A nanobody against a DUF6876 family protein

The starting design is a 118-residue nanobody (VHH) directed at a DUF6876 family protein from Bacteroidota, possibly just one domain of it. Every complex here is a model, and every binding outcome is a prediction drawn from those models, not a measurement.

Target: METTLSPQEIRENLAQFHGTENFYKHPLCNVIWTDGAQYVIDSCNAHWLVSDVSIQCDALKDKSEFIKVQLSCENEKGTLEYTNGNGKLLHVHEYRYTDFPLDVIAFYYTNGTLLLPSEY

Starting design: QVQLQESGGGLVQAGGSLRLSCAASGTVYSDDPYGWYRQAPGKERELVAGITGTGLTIYADSVKSRFTISRDNAKNTVYLQMNSLKPEDTAVYYCAAFRLGYKLEEYWGQGTQVTVSS

Folding the sequences together gives this model.
């Protein structure tokens, strides 16, 4: 439940990802992710989050070409909402406990790739 | 740093069932995803079923509704329940664990033979 950086420092660093040099591959599905998403894994100890989001987006890909994913955390609980580009809810997953260090984070999924909004 | 040992394979008649187990030891994390893979002679290894650390599952189309992957974190064990087995399910079945940190690490078992006779 500890990080090496404060939540504010992490948010500032997330805003600096505008593209990616590398892609990282999920071992169980045909999803790749960007340097920005990898930074979330590394800075937030969040491989569980990126792995879950990848699996769920792959399952939803036939319902929408673009998916926005948002994790909202409060009182050590998390709500993961998947919407299309028009705000229509596609899926919700609830975490009964999470130590994710940020109150909110978002990803975009398009064309097999999971990325940060700043990288879009 | 993770050792995987499969068990539960064997010979079974078509229509029968088997339950495979994958016992993990060493530095085991409950957040690691696992997969069951199979390889028939002369074919490439293919993913049969996967499970994440939070319990999300995926299945190959060829086994959907017949196979069920599950995990028991208290025992560090992943299971594959195989029902309604067909001769085309004959293969060596491998358990794999994946660690997603700074680089992907893969850990593989030695495999267990499943043979389905007609």
């Amino acid at each position: 439940m500890e990080t090496t950086l404060s939540p504010q420092e992490i948010r500032e660093n997330l805003a600096q990802f505008h593209g990616t040099e590398n892609f990282y591959k999920h071992p169980l599905c045909n999803v790749i992710w960007t340097d920005g998403a990898q930074y979330v894994i590394d800075s937030c100890n969040a491989h569980w989050l990126v792995s879950d989001v990848s699996i769920q987006c792959d399952a939803l890909k036939d319902k929408s070409e673009f998916i926005k994913v948002q994790l909202s955390c409060e009182n050590e609980k998390g709500t993961l909402e998947y919407t299309n580009g028009n705000g229509k809810l596609l899926h919700v997953h609830e975490y009964r406990y999470t130590d994710f260090p940020l109150d909110v984070i978002a990803f975009y999924y398009t064309n097999g790739t999971l990325l940060l909004p700043s990288e879009y | 740093q993770v050792q995987l040992q499969e068990s539960g394979g064997g010979l079974v008649q078509a229509g029968g069932s088997l339950r495979l187990s994958c016992a993990a030891s060493g530095t085991v994390y409950s957040d690691d995803p696992y997969g069951w893979y199979r390889q028939a002679p002369g074919k490439e290894r293919e993913l049969v079923a996967g499970i994440t650390g939070t319990g999300l599952t995926i299945y190959a189309d060829s086994v959907k509704s017949r196979f069920t992957i599950s995990r028991d974190n208290a025992k560090n064990t992943v299971y594959l329940q195989m029902n309604s087995l067909k001769p085309e399910d004959t293969a060596v079945y491998y358990c794999a664990a994946f660690r997603l940190g700074y680089k992907l690490e893969e850990y593989w078992g030695q495999g267990t033979q499943v043979t389905v006779s007609s």

Numbering runs sequentially along each chain. The binder surrounds the target's Pro27–Leu28 loop with framework Tyr37 and Leu47, CDR2 Ile58, and CDR3 Phe98, Leu100 and Leu104. In CDR2, Thr52 and Thr54 hydrogen-bond to target Asp52, while Leu56 lies against target Asp52 and Ile55. CDR1 Asp31 meets target His47, and CDR3 Gly101 and Tyr102 reach target Gln38 and Asp42.

All replacements are in the binder. Each mutant is made from, and compared with, the reference: the best design so far, initially the starting one.

1. Is binding impaired by G35I, I51K, T54D and L56I? Prediction: yes, severely. No reliable pose emerges, so new contacts cannot be assigned. One plausible cause is that Asp54 puts negative charge where threonine hydrogen-bonded to the target's negative Asp52.

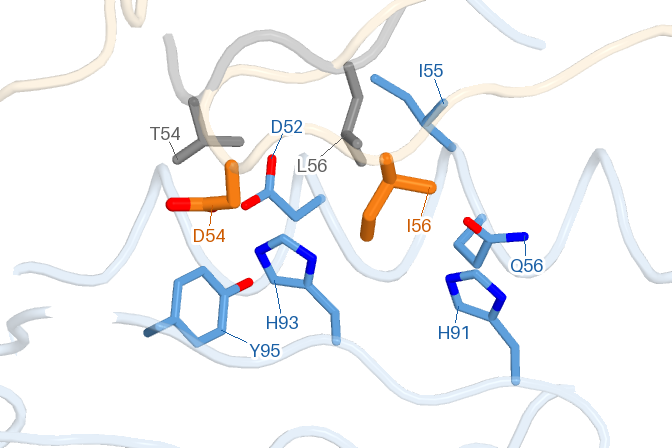
T54D and L56I near target Asp52 and Ile55, with old side chains gray, new ones orange and target residues blue. These views use one predicted model apiece and draw its polar contacts as dashes; some don't hold up in repeat predictions, and the text doesn't count them.

2. Do I51F and Y102F make the binder bind better? Prediction: no, it binds worse. Position 51 still only grazes target Leu28. Phe102 trades tyrosine's packing on target Asp42 for a backbone hydrogen bond, and its hydroxyl-free ring may suit that acidic neighbor less.

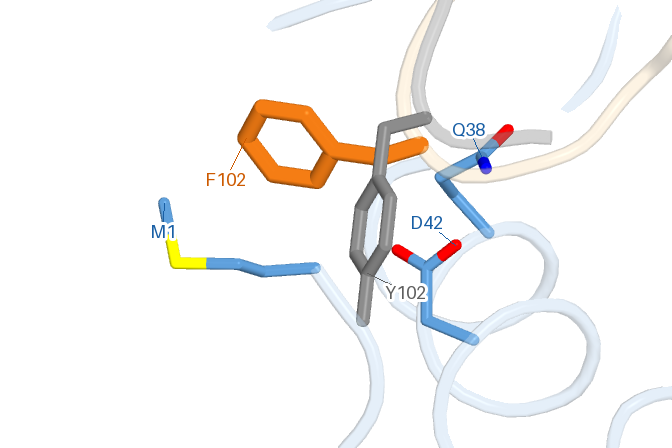
Y102F with target Gln38 and Asp42.

3. How does binding shift with I51P, L56Q, L100F and G101V? Prediction: sharply downward. The mutant has no dependable pose. Proline could distort the CDR2 strand, and glutamine removes a hydrophobic partner for target Ile55, but the four effects cannot be separated.

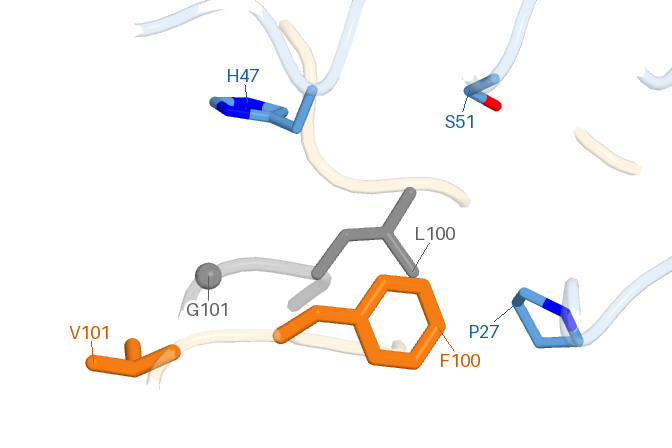
L100F and G101V laid onto the earlier pose, near target Pro27 and His47.

4. Does I58L impair binding? Prediction: yes. Isoleucine touches target Leu28 and Ile55, whereas leucine keeps only Ile55, and binder Phe98 also loses Leu28. These side chains are isomers, so branching rather than size probably matters.

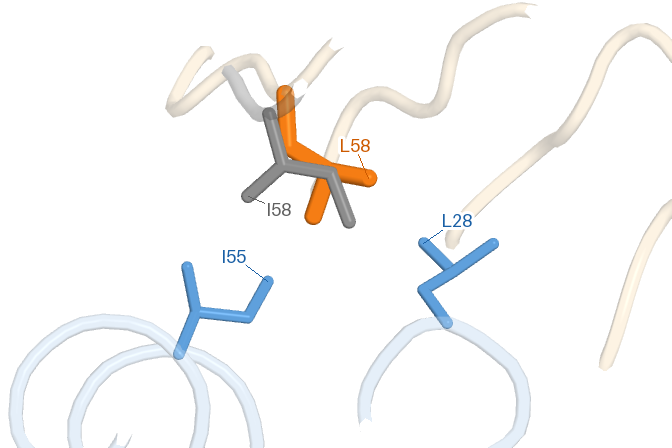
I58L with target Leu28 and Ile55.

5. Do Y34W and G35N improve binding? Prediction: no, it is far worse. Both CDR1 positions originally just brush target Leu28, and the mutant finds no convincing pose. Added bulk may crowd the loop or disturb the binder's fold.

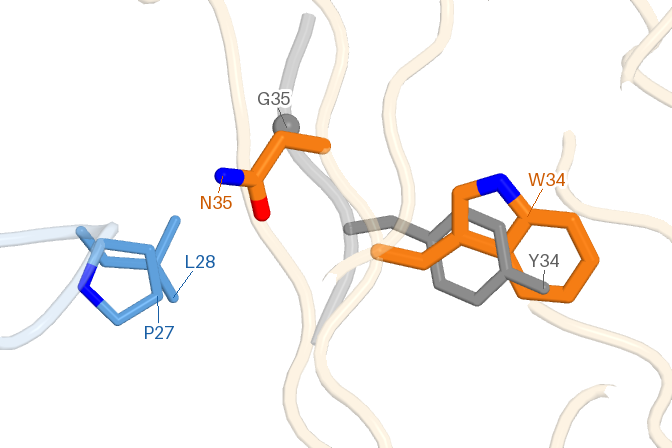
Y34W and G35N near target Pro27 and Leu28.

6. Which way does binding move with G35L, F98I, G101A and Y102L? Prediction: downward. The binder shifts: Leu35 presses on target Leu28, and Ile98 exchanges target Pro27 for His26. Ala101 loses the backbone hydrogen bond to target Gln38, and Leu102 leaves target Asp42. The fresh contacts apparently fail to compensate.

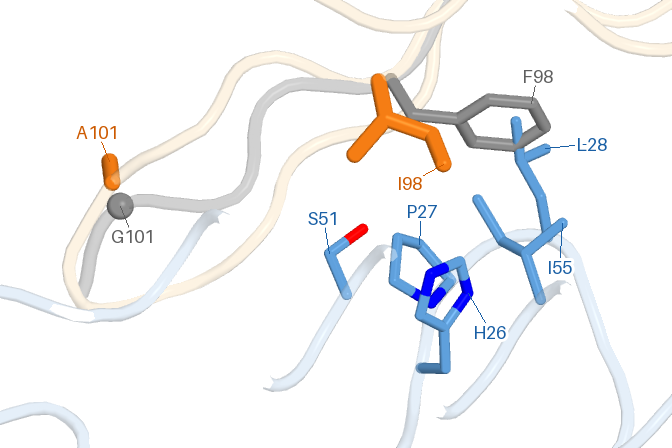
F98I and G101A near target His26, Pro27 and Leu28, with the old binder laid onto the new pose.

7. Is binding impaired by Y102F alone? Prediction: yes. Without the hydroxyl, the ring has no lasting contact with target Asp42, and binder Ile58 also slips off target Leu28. This isolated replacement suggests that position 102 benefits from a polar group.

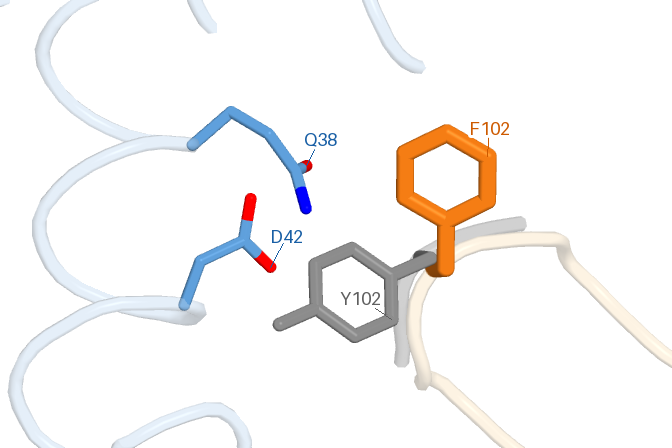
Y102F beside target Gln38 and Asp42.

8. Does the I51V, F98S mutant bind better? Prediction: no, worse. Val51 stays peripheral. Ser98 keeps target Pro27 but loses Leu28, which binder Pro33 now touches, and CDR3 lets go of target Gln38 and Asp42. The large ring may help seat CDR3.

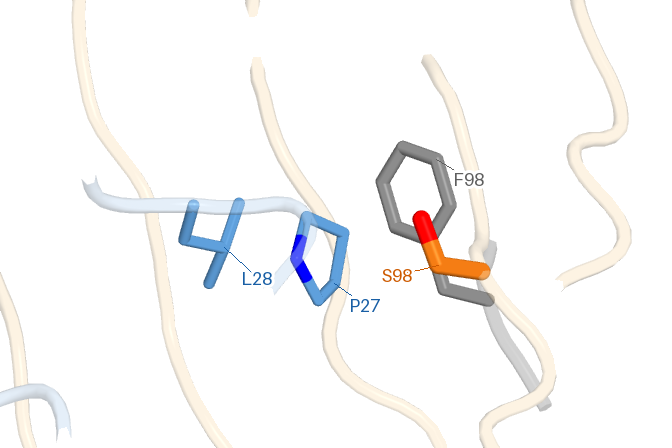
F98S with target Pro27 and Leu28.

9. How does binding shift with I58K and Y102H? Prediction: upward. Lys58 gives up target Ile55 but lies along target Leu28 and Cys29 and forms a salt bridge with target Asp58. His102 hydrogen-bonds to target Asp42, where tyrosine only packed. Both offer acidic residues a suitable partner, so either could be responsible. This mutant becomes the reference.

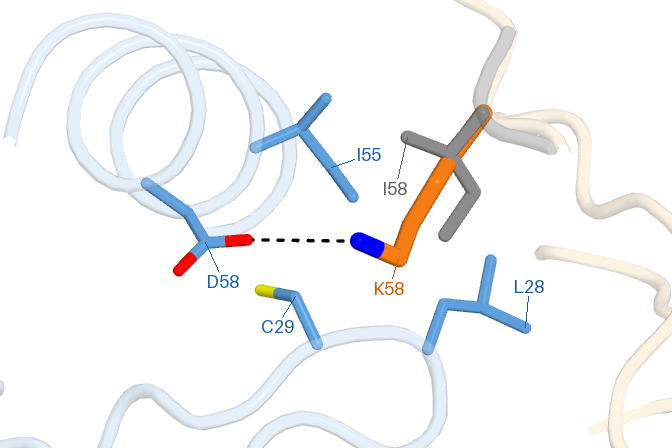
I58K with target Leu28, Cys29 and Asp58.

10. Is binding impaired by P33I? Prediction: not at all; it is enhanced. Proline only skims target Leu28 and Ser51, while isoleucine rests against Leu28. That hydrophobic fit seems to outweigh the lost hydrogen bond between binder Thr52 and target Asp52. P33I joins the reference.

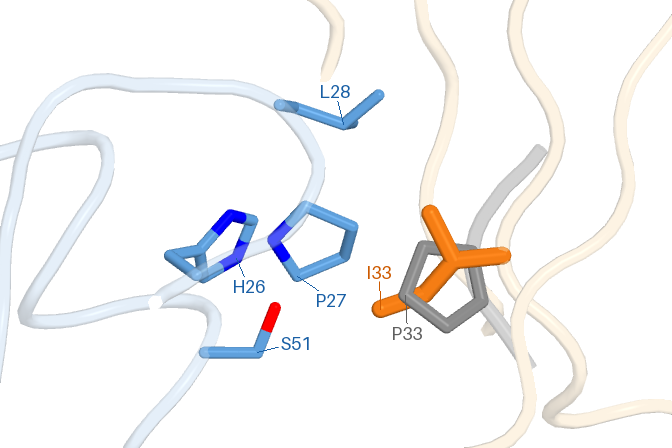
P33I with target Pro27, Leu28 and Ser51.

11. Does I33W strengthen binding? Prediction: no, it weakens it greatly. Tryptophan reaches beyond target Leu28 to His26, Ser51 and Ile55, but binder Asp31 loses target His47, and binder Thr54 stops packing on target Asp52. The bulky ring probably displaces its neighbors, so touching more of the target need not help.

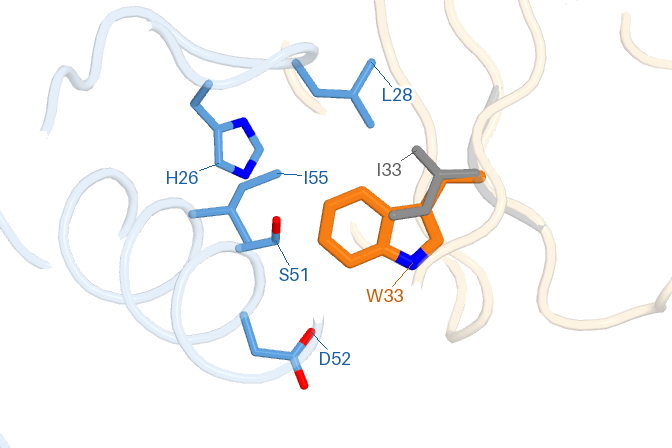
I33W near target His26, Leu28, Ser51 and Ile55, with the old binder laid onto the new pose.

12. How does binding shift, if at all, with Y29S and F98Y? Prediction: it stays about the same. Position 29 makes no steady contact either way. Tyr98 retains target Pro27 and adds Leu28, suggesting that either ring fits. The reference is unchanged.

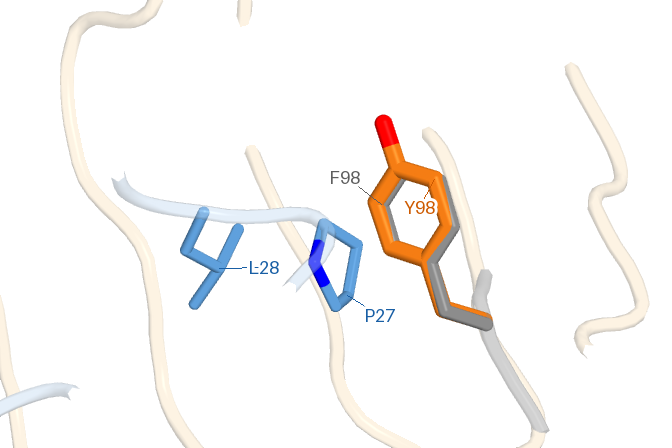
F98Y against target Pro27 and Leu28.

13. Do I33V and L56F impair binding? Prediction: yes. Val33 still touches target Leu28, and Phe56 adds target His93 to Asp52 and Ile55. The contacts do not explain the decline, though valine may fill its space less well.

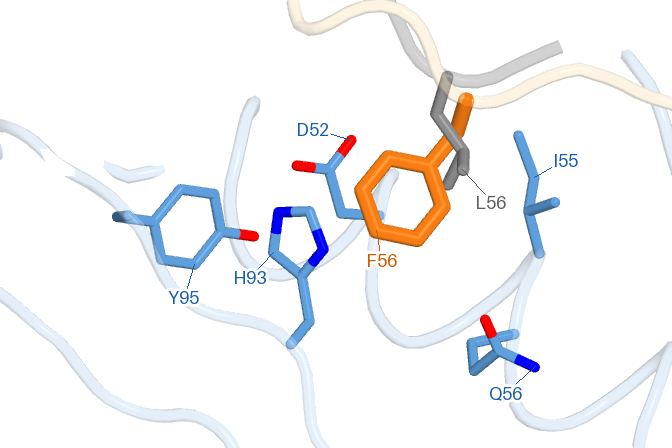
L56F with target Asp52, Ile55 and His93.

14. Is binding better with D31N, L56F, K58L and G101S? Prediction: no, it is worse. Asn31 preserves the hydrogen bond to target His47, and Phe56 again reaches target His93. Leu58 touches target Leu28 and Ile55 but cannot form the salt bridge, while Ser101 loses target Gln38. Those lost polar links are plausible causes.

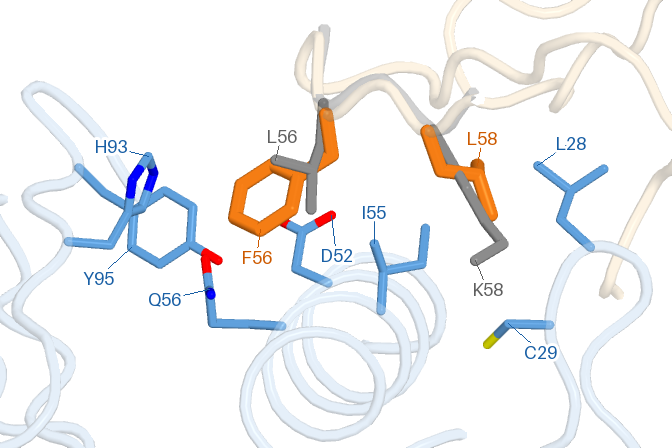
L56F and K58L with target Leu28, Ile55 and His93.

15. What happens to binding with I51L and L100W? Prediction: it falls. Leu51 remains marginal, and Trp100 meets target Pro27, Trp33 and His47, just as leucine does. However, binder Gly101 and His102 lose their hydrogen bonds to target Gln38 and Asp42, perhaps because the larger ring nudges CDR3.

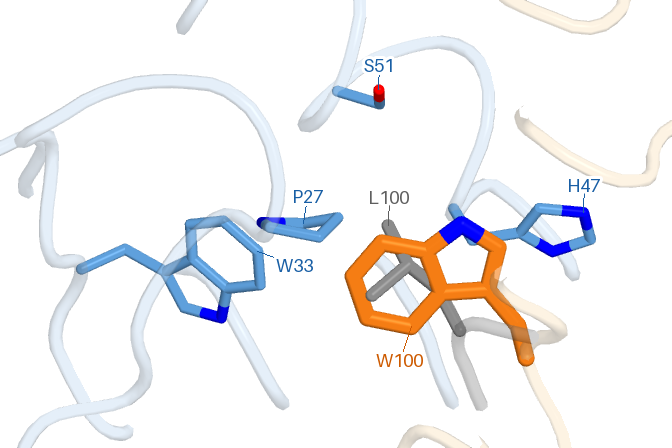
L100W with target Pro27, Trp33 and His47.

16. Is binding impaired by I33L, G35E, G50L and K58M? Prediction: yes, heavily. The binder adopts another pose, with Leu33 and Glu35 off the target and Leu50 against target Leu28 and Ile55. Uncharged Met58 touches target Asp58 without a salt bridge. Filling the space beside both glycines may force the move.

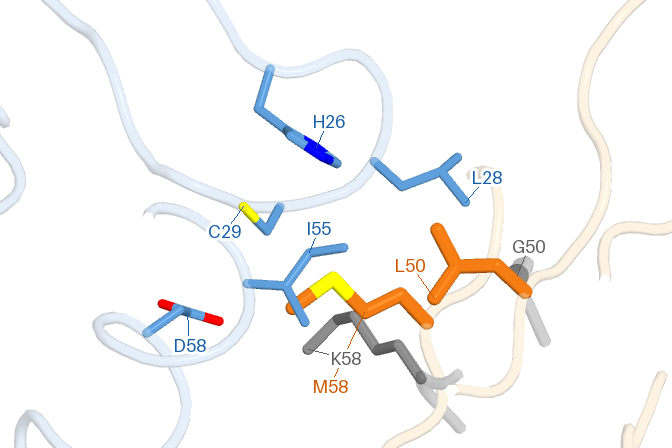
G50L and K58M with target Leu28, Ile55 and Asp58.

17. Do G35W and L104Q give better binding? Prediction: no, far worse. Trp35 leans on target Leu28 in a different pose, and polar Gln104 loses leucine's contact with target Pro27. Crowding and lost hydrophobic packing may both contribute.

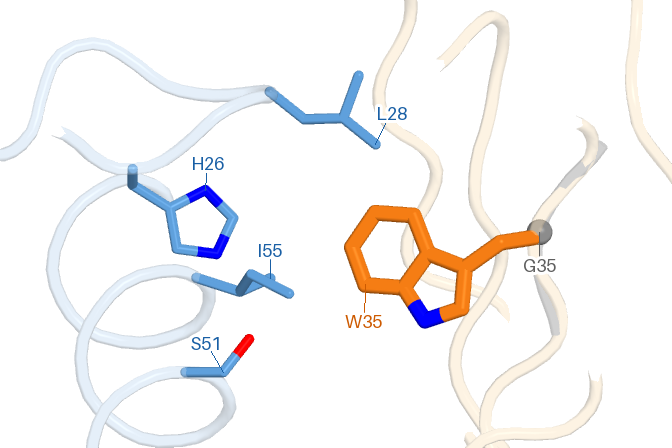
G35W near target His26 and Leu28, with the old binder laid onto the new pose.

18. How does binding shift with G50Y and L100T? Prediction: steeply downward. Tyr50 meets target Leu28 and Cys29, where glycine hardly reached, and Thr100 moves to target Trp48 and Ser51. In this shifted pose, binder Asp31 and Thr54 lose their hydrogen bonds, and binder Lys58 nears target Lys61, a likely repulsion. New backbone hydrogen bonds from binder Gly101 seem insufficient to compensate.

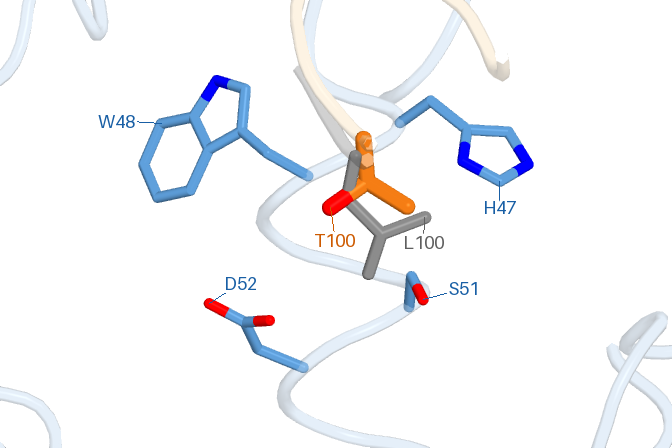
L100T near target Trp48 and Ser51, with the old binder laid onto the new pose.

19. Is binding impaired by Y29S, T52V, K103E and E105K? Prediction: no, it is enhanced. Thr52, already without its hydrogen bond, becomes a similarly shaped but nonpolar valine that packs on target Ile55. Binder Ile33 gains target Pro27 as Leu100 loses it, and His102 engages target Gln38 and Asp42 more fully. The other replaced positions make no steady contact, but indirect effects remain possible, so V52's share is uncertain. All four replacements are kept.

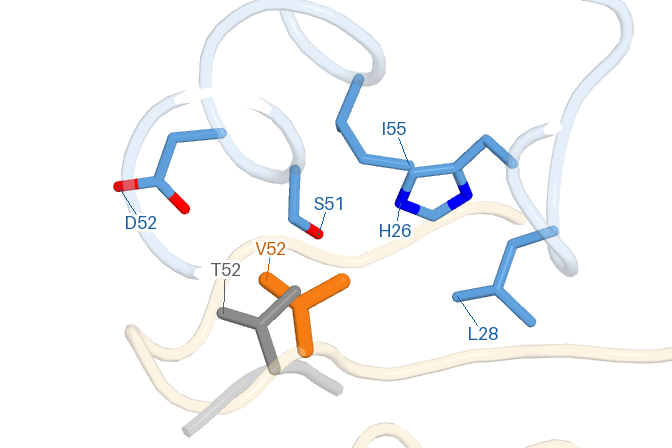
T52V with target Ser51, Asp52 and Ile55.

The best design overall is mutant 19, which carries Y29S, P33I, T52V, I58K, Y102H, K103E and E105K. It is predicted to bind far better than the start, with a confidently modelled interface.

Final design: QVQLQESGGGLVQAGGSLRLSCAASGTVSSDDIYGWYRQAPGKERELVAGIVGTGLTKYADSVKSRFTISRDNAKNTVYLQMNSLKPEDTAVYYCAAFRLGHELKEYWGQGTQVTVSS

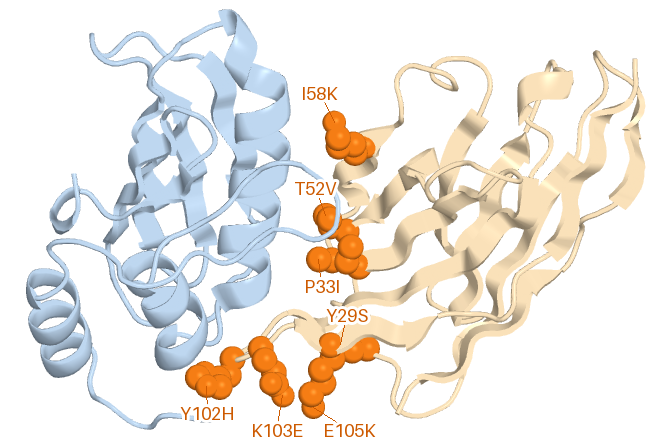
The final complex, with the target pale blue, the binder pale orange and side chains that differ from the start as orange spheres.

For this target, the predictions favor hydrophobic packing around its Pro27–Leu28 loop, supplied by binder Ile33, Leu47, Leu104 and an aromatic ring at 98, with Tyr37 hydrogen-bonding to the loop's backbone. Medium-sized nonpolar residues suit the neighboring surfaces: binder Val52 and Leu56 against target Ile55, and binder Leu100 against target Trp33 and His47.

They also favor polar partners for the target's acids: binder Thr54 for Asp52, Lys58 for Asp58 and His102 for Asp42. Binder Asp31 hydrogen-bonds to target His47, and Gly101 to target Gln38.

The predictions argue against tryptophan at binder position 33 and phenylalanine at 102, each tested alone. More tentatively, because the replacements came in groups, they discourage replacing binder Gly35, Gly50 or Gly101, enlarging Leu56 or Leu100, placing an acid at 54, or removing the positive charge at 58.